The target is a bacterial dienelactone hydrolase family protein.

Target sequence: MADLPPGAVLAGFSFGCAVAAELLAERPDAAGLLLLHGIAGGPQAVRPGLPVQLHLADPDEYEPQEEVDAWQRAMTAAGADLTVFRYPGPGHLYTDPDIPDYDAAAAELTWERVLAFLDGR

Starting minibinder sequence: SIYFVLSEEEAEIIEEVREENPDATIEELAELIREKVKEKEDHSSSSTRINIFLDLLPRLNRRSSASIAVAFFRSVLKLFRSIFR

Folding the sequences together gives this model.
Amino acid sequence: MADLPPGAVLAGFSFGCAVAAELLAERPDAAGLLLLHGIAGGPQAVRPGLPVQLHLADPDEYEPQEEVDAWQRAMTAAGADLTVFRYPGPGHLYTDPDIPDYDAAAAELTWERVLAFLDGR
Amino acid sequence: SIYFVLSEEEAEIIEEVREENPDATIEELAELIREKVKEKEDHSSSSTRINIFLDLLPRLNRRSSASIAVAFFRSVLKLFRSIFR
Repeated sequence: MADLPPGAVLAGFSFGCAVAAELLAERPDAAGLLLLHGIAGGPQAVRPGLPVQLHLADPDEYEPQEEVDAWQRAMTAAGADLTVFRYPGPGHLYTDPDIPDYDAAAAELTWERVLAFLDGR
Repeated sequence: SIYFVLSEEEAEIIEEVREENPDATIEELAELIREKVKEKEDHSSSSTRINIFLDLLPRLNRRSSASIAVAFFRSVLKLFRSIFR
């Protein structure tokens, strides 16, 4: 089993967000946490200044606004450098080109922001 | 470096295609993986995560210093492989 490179950004999609957040707790040297289509993790795994980027459809039927707001407050209070992007109009999994949720403009903007997040990390 | 979390099935498809095509570019691998995923849709539920990952992968290719690892989850075990530079 090969070791995970030190200082990597941990990225999850939908259910994979929970696994990425679990790995974050095991990897305090992670360079950041990237979450698409779901919130995950909690303040206990956050080190001060941890870059976190979240992308969600707006509304997202699987991520109620109240839960996202509470999670955002907890992560920010723990010191995360958190940015949340919301995309009005498309469905929950709008980056998947093979399903009706897909929205090409929202997906492209998401990718531009993801690439900017990864730049230099 | 970026560490993507995929299912074991998704990671196995990626590894199979990579092993069968050791000289393929990232863009060629993405297309081959997409074809393999479509081939299996008639007989299993393919993960939405792999389609999303495959859309992002060629965009990452423009980053000369980027290292890409794929992680996957199998029950309580986590396995990963570095698949791209």

All structures and binding outcomes here are computed predictions, untested by experiment.

What does Ser1Gly/Tyr3Leu/Ser45Tyr/Leu54Ala do to the starting binder?

It is predicted to strengthen binding, and this variant becomes the current lead. Gly1 and Leu3, in the binder's opening loop and first strand, give up contact with target Ala8 but keep their backbone hydrogen bonds. In the third helix, Tyr45 newly reaches target Leu93, while Ala54 stays off the interface. No single edit can be credited.

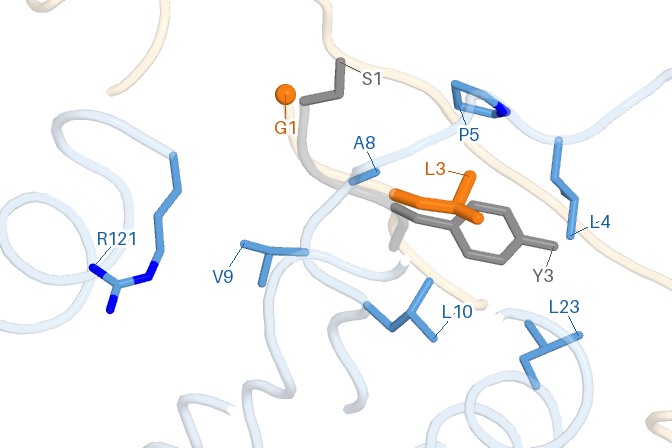
Tyr3Leu and Ser1Gly near target Leu4, Val9 and Leu10, with old side chains gray, new ones orange and target residues blue. Each close-up shows one of several predicted models, with close polar atoms joined by dashes; the description keeps to bonds found in a majority of the models.

How does Phe4Ile/Lys38Arg/Ile52Lys fare?

It scores far below the current lead and yields no reliable bound structure. In the lead, Phe4 touches target Phe13, Lys38 grazes target Asp98, and Ile52 sits among target Phe13, Thr95 and Trp111. Putting a charge into that largely aromatic patch is a plausible cause.

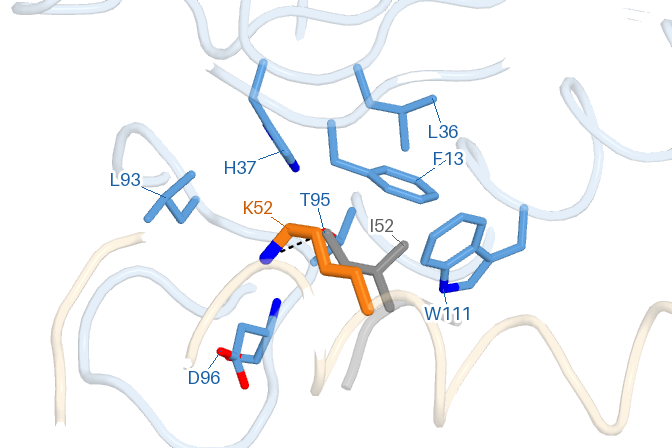
Ile52Lys beside target Phe13, Thr95 and Trp111.

What about Lys38Leu/Leu56Val?

This variant is predicted to bind far more weakly, and its placement is uncertain. The shorter valine may lose Leu56's hold on target Trp111 and Val114, and it suits a helix less well. Lys38Leu also removes a positive charge near target Asp98, so either edit could contribute.

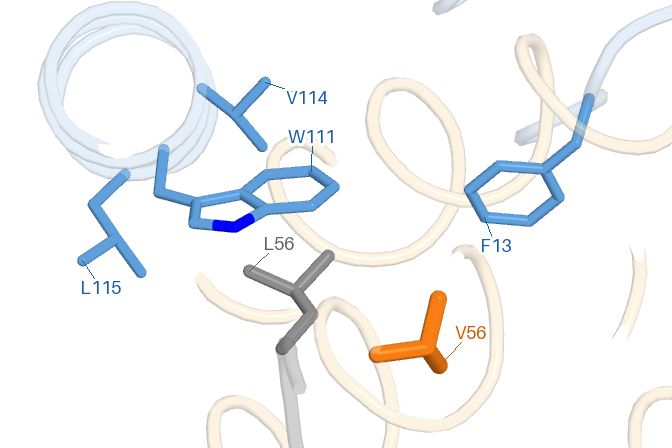
Leu56Val, overlaid on the earlier design's pose, near target Trp111 and Val114.

What follows from Gly1Ser/Asn51Phe/Leu60Ile/Phe73Asp?

Predicted binding weakens. Phe51 rests against target Asp98 but cannot replace Asn51's hydrogen bonds to target Asp96 and Asp98, which may explain the decline. Ser1 touches target Pro5 and Ala8 while losing the backbone bond to Arg121. Binder position 60 shifts from target Leu115 to Leu118, and Asp73 only brushes target Val19.

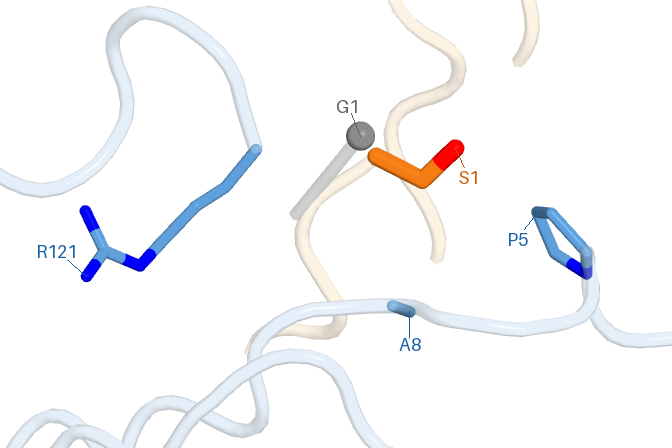
Gly1Ser with target Pro5, Ala8 and Arg121.

Where does Tyr45Gly/Thr48Ser/Ile83Lys land?

It scores about level with the current lead, which stays. Binder positions 45 and 48 both let go of target Leu93, but serine's hydroxyl preserves the hydrogen bond to target Asp96. Position 83 has no lasting contact either way. Packing against that target leucine therefore seems dispensable.

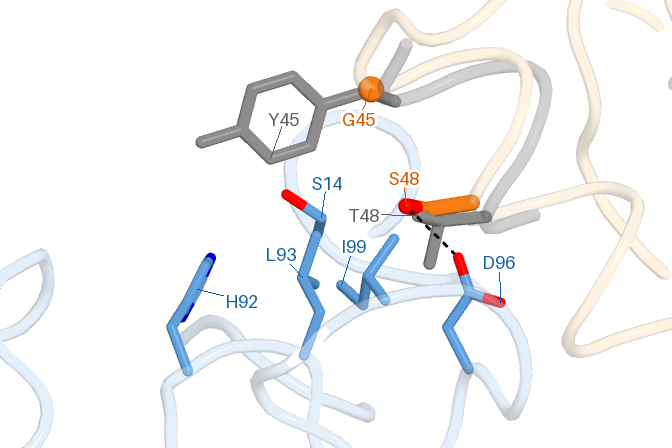
Thr48Ser and Tyr45Gly near target Leu93 and Asp96.

How does Phe4Val/Asp55Ser/Leu79Ser compare?

It is predicted to bind more tightly, and all three edits carry forward. Val4 still meets target Phe13, Ser55 still meets target Trp111, and position 79 remains outside the interface. Elsewhere, binder Arg34 gains a salt bridge to target Asp98, while Tyr45 leaves target Leu93. Removing a negative charge near the target's acidic loop may help, although Asp55Ser is not tested alone.

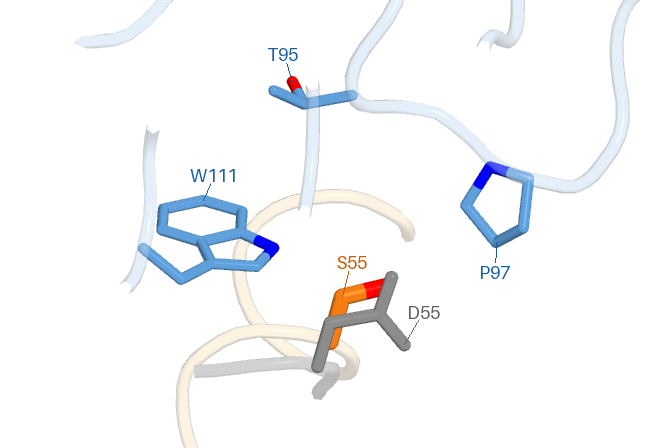
Asp55Ser beside target Thr95, Pro97 and Trp111.

What happens with Arg34Ala/Ile52Asp/Ile83Val/Phe84His?

The variant falls far below the current lead, with no dependable binding arrangement. Alanine cannot make Arg34's salt bridge to target Asp98, and aspartate puts an acid where Ile52 lay against target Phe13, Thr95, Asp96 and Trp111. Binder positions 83 and 84 had no lasting contacts. Charges of both signs at position 52 now accompany large losses, suggesting that it needs a nonpolar side chain.

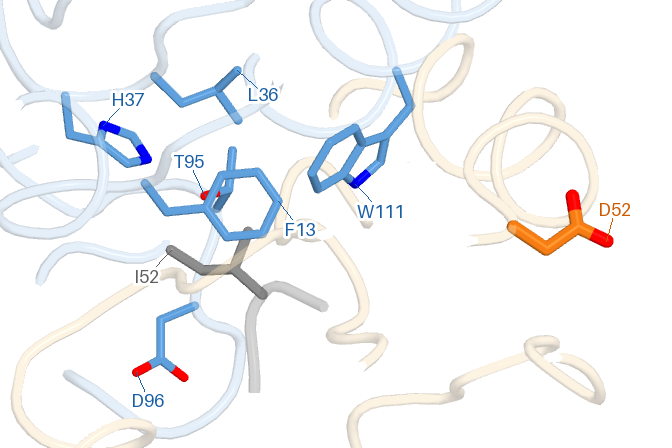
Ile52Asp, overlaid on the earlier design's pose, among target Phe13, Asp96 and Trp111.

What is the effect of Gly1Leu/Val5Ile/Leu56Ile?

These edits are predicted to weaken binding. Leu1 gains target Pro5 and Ala8 but loses the backbone bond to Arg121, as happened with Gly1Ser. Ile5 keeps valine's contacts with target Ala11, Val19 and Ala20, and Ile56 reaches target Val114 as well as Trp111. The lost bond may outweigh the added packing.

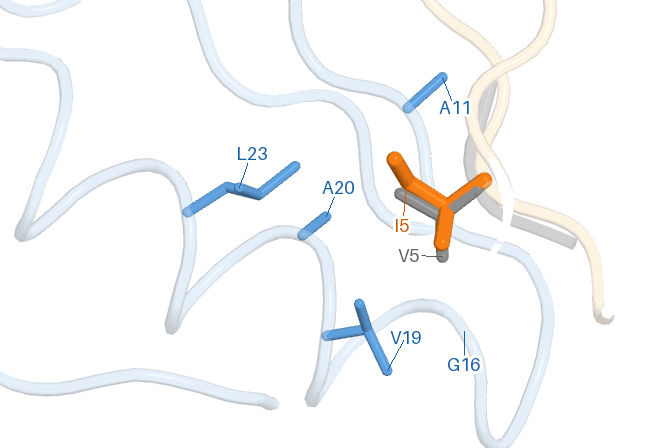
Val5Ile near target Ala11, Val19 and Ala20.

And Arg49Leu/Leu56Ile/Phe80Arg/Phe84Trp?

This set scores below the current lead. Leu49 keeps target Phe13, Ile56 adds target Val114, and binder Tyr45 picks up target Ser14 and Phe15, so the contacts do not explain the drop. Positions 80 and 84, in the binder's last helix, hold no steady contact before or after, and any effect of theirs is probably indirect.

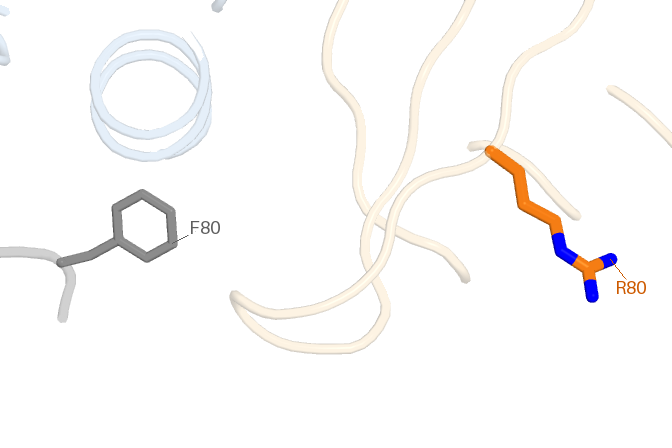
Phe80Arg, with the old binder overlaid on the new pose and no target residue close enough to draw.

How does the binder respond to Leu3Phe/Ile52Ala?

It is predicted to bind more weakly. Phe3 retains the strand's backbone bonds and adds contact with target Pro5. Ala52 still touches target Phe13 and Trp111 but no longer reaches Thr95 or Asp96. The likelier cause is that alanine underfills the space isoleucine occupied.

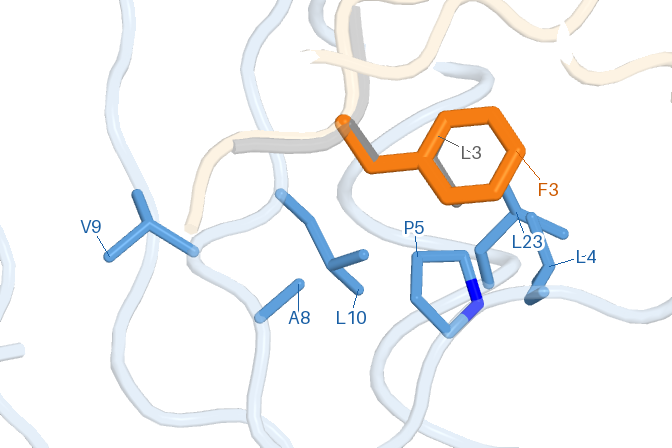
Leu3Phe beside target Leu4, Pro5 and Leu10.

What comes of Ile2Gln/Arg59Lys?

Predicted binding weakens sharply, and the complex cannot be modelled with confidence. In the lead, Ile2 lies against target Ala11 and Leu118, a nonpolar site that probably suits glutamine poorly. Arg59 pairs with target Glu108 and leans on Trp111; lysine keeps the charge but lacks arginine's flat tip. The two effects cannot be separated.

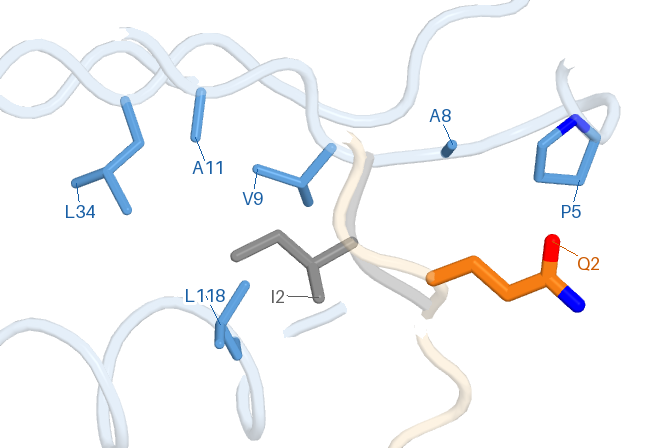
Ile2Gln near target Val9, Ala11 and Leu118.

Where does Ser55Tyr/Ser79His/Phe84Gln stand?

It scores below the current lead. Of these binder positions, only 55 contacts the target, and the edit moves it from target Trp111 to Pro97. Aspartate and serine both sat against the tryptophan, so tyrosine may be too bulky to do the same.

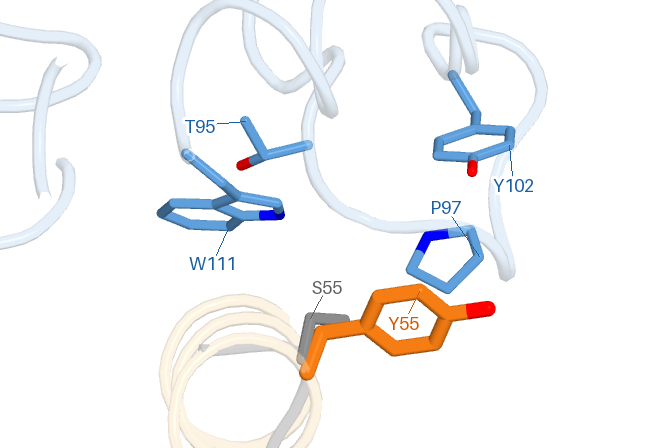
Ser55Tyr with target Pro97 and Trp111.

What does Glu39Arg/Thr48Ser do?

The pair scores above the current lead and takes its place. Ser48 keeps the hydrogen bond to target Asp96 and rests on that residue instead of Leu93. Arg39 makes no steady contact, but its neighbour Lys38 gains a salt bridge to target Asp98, and binder Tyr45 bonds to target Tyr62. Since Thr48Ser appeared earlier in a neutral variant, the charge reversal may be what helps, making the second helix more attractive to the target's acidic loop.

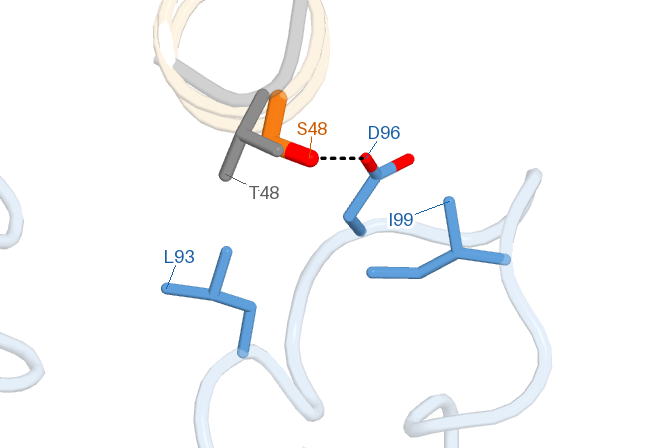
Thr48Ser near target Leu93, Asp96 and Ile99.

How does Leu3Phe/Asn51Arg/Ile52Leu/Val76Asn turn out?

It is predicted to bind far more weakly. The edited sites hardly explain this: Phe3 adds target Pro5 and Ala8, Arg51 forms salt bridges with target Asp96 and Asp98, Leu52 keeps isoleucine's partners, and Asn76 is off the interface. However, binder Lys38 loses target Asp98, and Tyr45 trades its hydrogen bond to target Tyr62 for packing. Arg51 might compete with Lys38, or Asn76 might unsettle the binder's fold.

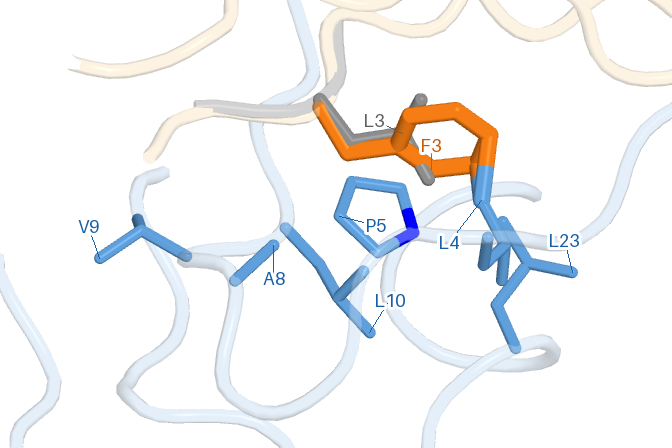
Leu3Phe among target Leu4, Pro5, Ala8 and Leu10.

What about Arg49Leu/Leu56Ile as a pair?

Predicted binding is about unchanged, and the current lead stays. Leu49 holds target Phe13 and Ile56 holds target Trp111, as their predecessors did, while binder Tyr45 switches its hydrogen bond from target Tyr62 to Ser14. This points to Phe80Arg/Phe84Trp as the source of the earlier loss involving this pair, although the lead has changed since.

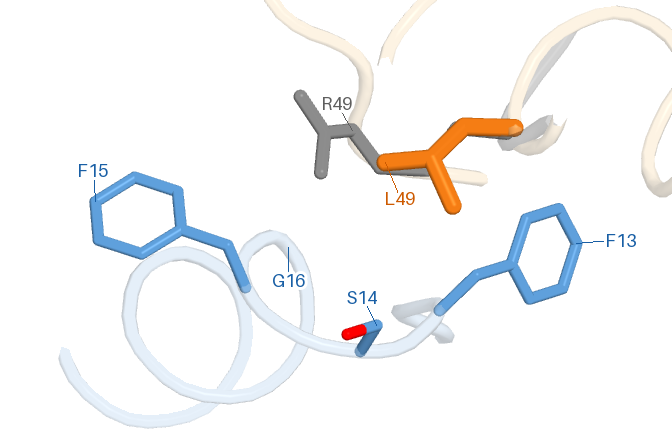
Arg49Leu beside target Phe13 and Ser14.

How does Arg49Tyr/Phe84Leu fare?

It roughly ties with the current lead and is not kept. Tyr49 retains target Phe13, adds Leu93 and hydrogen-bonds to Ser14, while binder position 84 remains out of contact. Arginine, leucine and tyrosine all offer nonpolar surface to the target's phenylalanine, which may be all that position 49 needs.

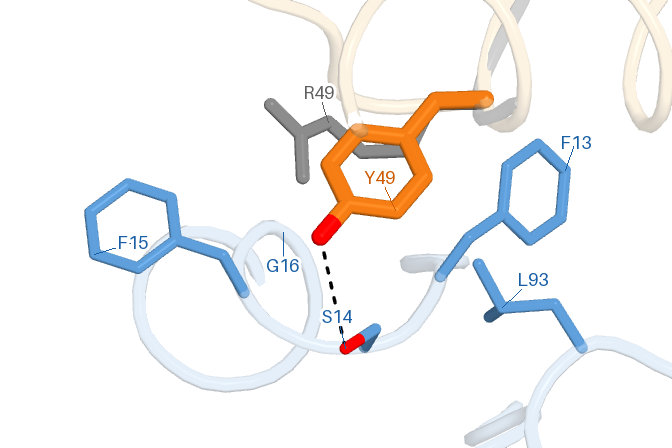
Arg49Tyr near target Phe13, Ser14 and Leu93.

What results from Ile2Val/His43Glu/Phe73Val/Arg81His?

The variant scores far below the current lead. Val2 keeps target Leu118 but loses Ala11, and Val73 keeps target Val19 but loses Phe15. Glu43 puts an acid where histidine skimmed target Asp98 and Ile99, and binder Asn51 loses its bond to that aspartate. His81 makes no lasting contact. Thinner packing and charge repulsion could both contribute.

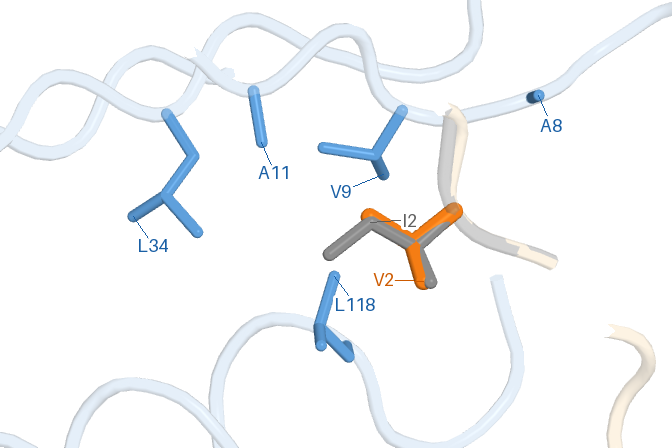
Ile2Val with target Ala11 and Leu118.

And how does Leu3Phe/Arg81His compare?

It scores on a par with the current lead, which is retained. Phe3 adds target Pro5 and Ala8 with its backbone bonds intact, and His81 stays clear of the target. Both edits seem tolerated, so the earlier losses involving them probably arose from the accompanying edits.

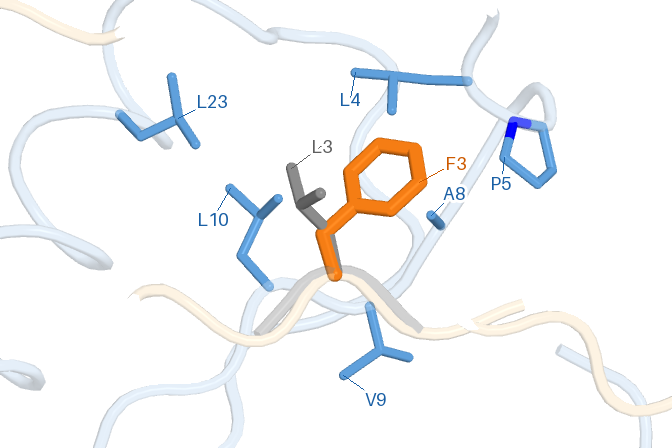
Leu3Phe near target Leu4, Pro5 and Ala8.

The best design overall combines Ser1Gly/Tyr3Leu/Phe4Val/Glu39Arg/Ser45Tyr/Thr48Ser/Leu54Ala/Asp55Ser/Leu79Ser. It is predicted to bind far more tightly than the starting binder, through a confidently modelled interface.

Final sequence: GILVVLSEEEAEIIEEVREENPDATIEELAELIREKVKRKEDHSYSSSRINIFASLLPRLNRRSSASIAVAFFRSVLKSFRSIFR

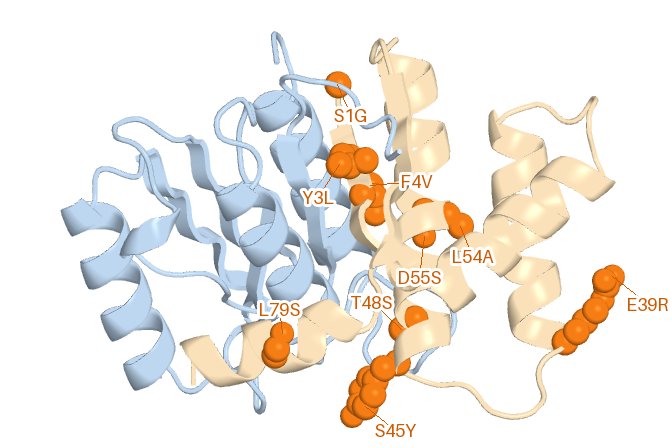
The final complex, with the target pale blue, the binder pale orange and side chains that differ from the start as orange spheres.

The predictions favor a binder whose first strand pairs with the backbone of target Val9 and Ala11. Along that stretch they favor glycine at 1, isoleucine at 2 against target Ala11 and Leu118, leucine or phenylalanine at 3, and valines at 4 and 5. In the third helix, Ile52 fills the space by target Phe13 and Trp111, supported by a small residue at 55 and leucine or isoleucine at 56, while position 49 is permissive. Binder Phe73 covers target Phe15 and Val19.

Around this nonpolar core, the predictions favor partners for the target's acids: binder Ser48 and Asn51 for target Asp96, binder Arg34, Lys38 and Asn51 for target Asp98, and binder Arg59 and Arg63 for target Glu108 and Asp119, respectively. Because the edits come in groups, individual preferences remain inferences. The changes to avoid appear to be charge or lost bulk at binder position 52, smaller or polar residues at 2 and 73, a large ring at 55, and acids facing the target's acidic loop.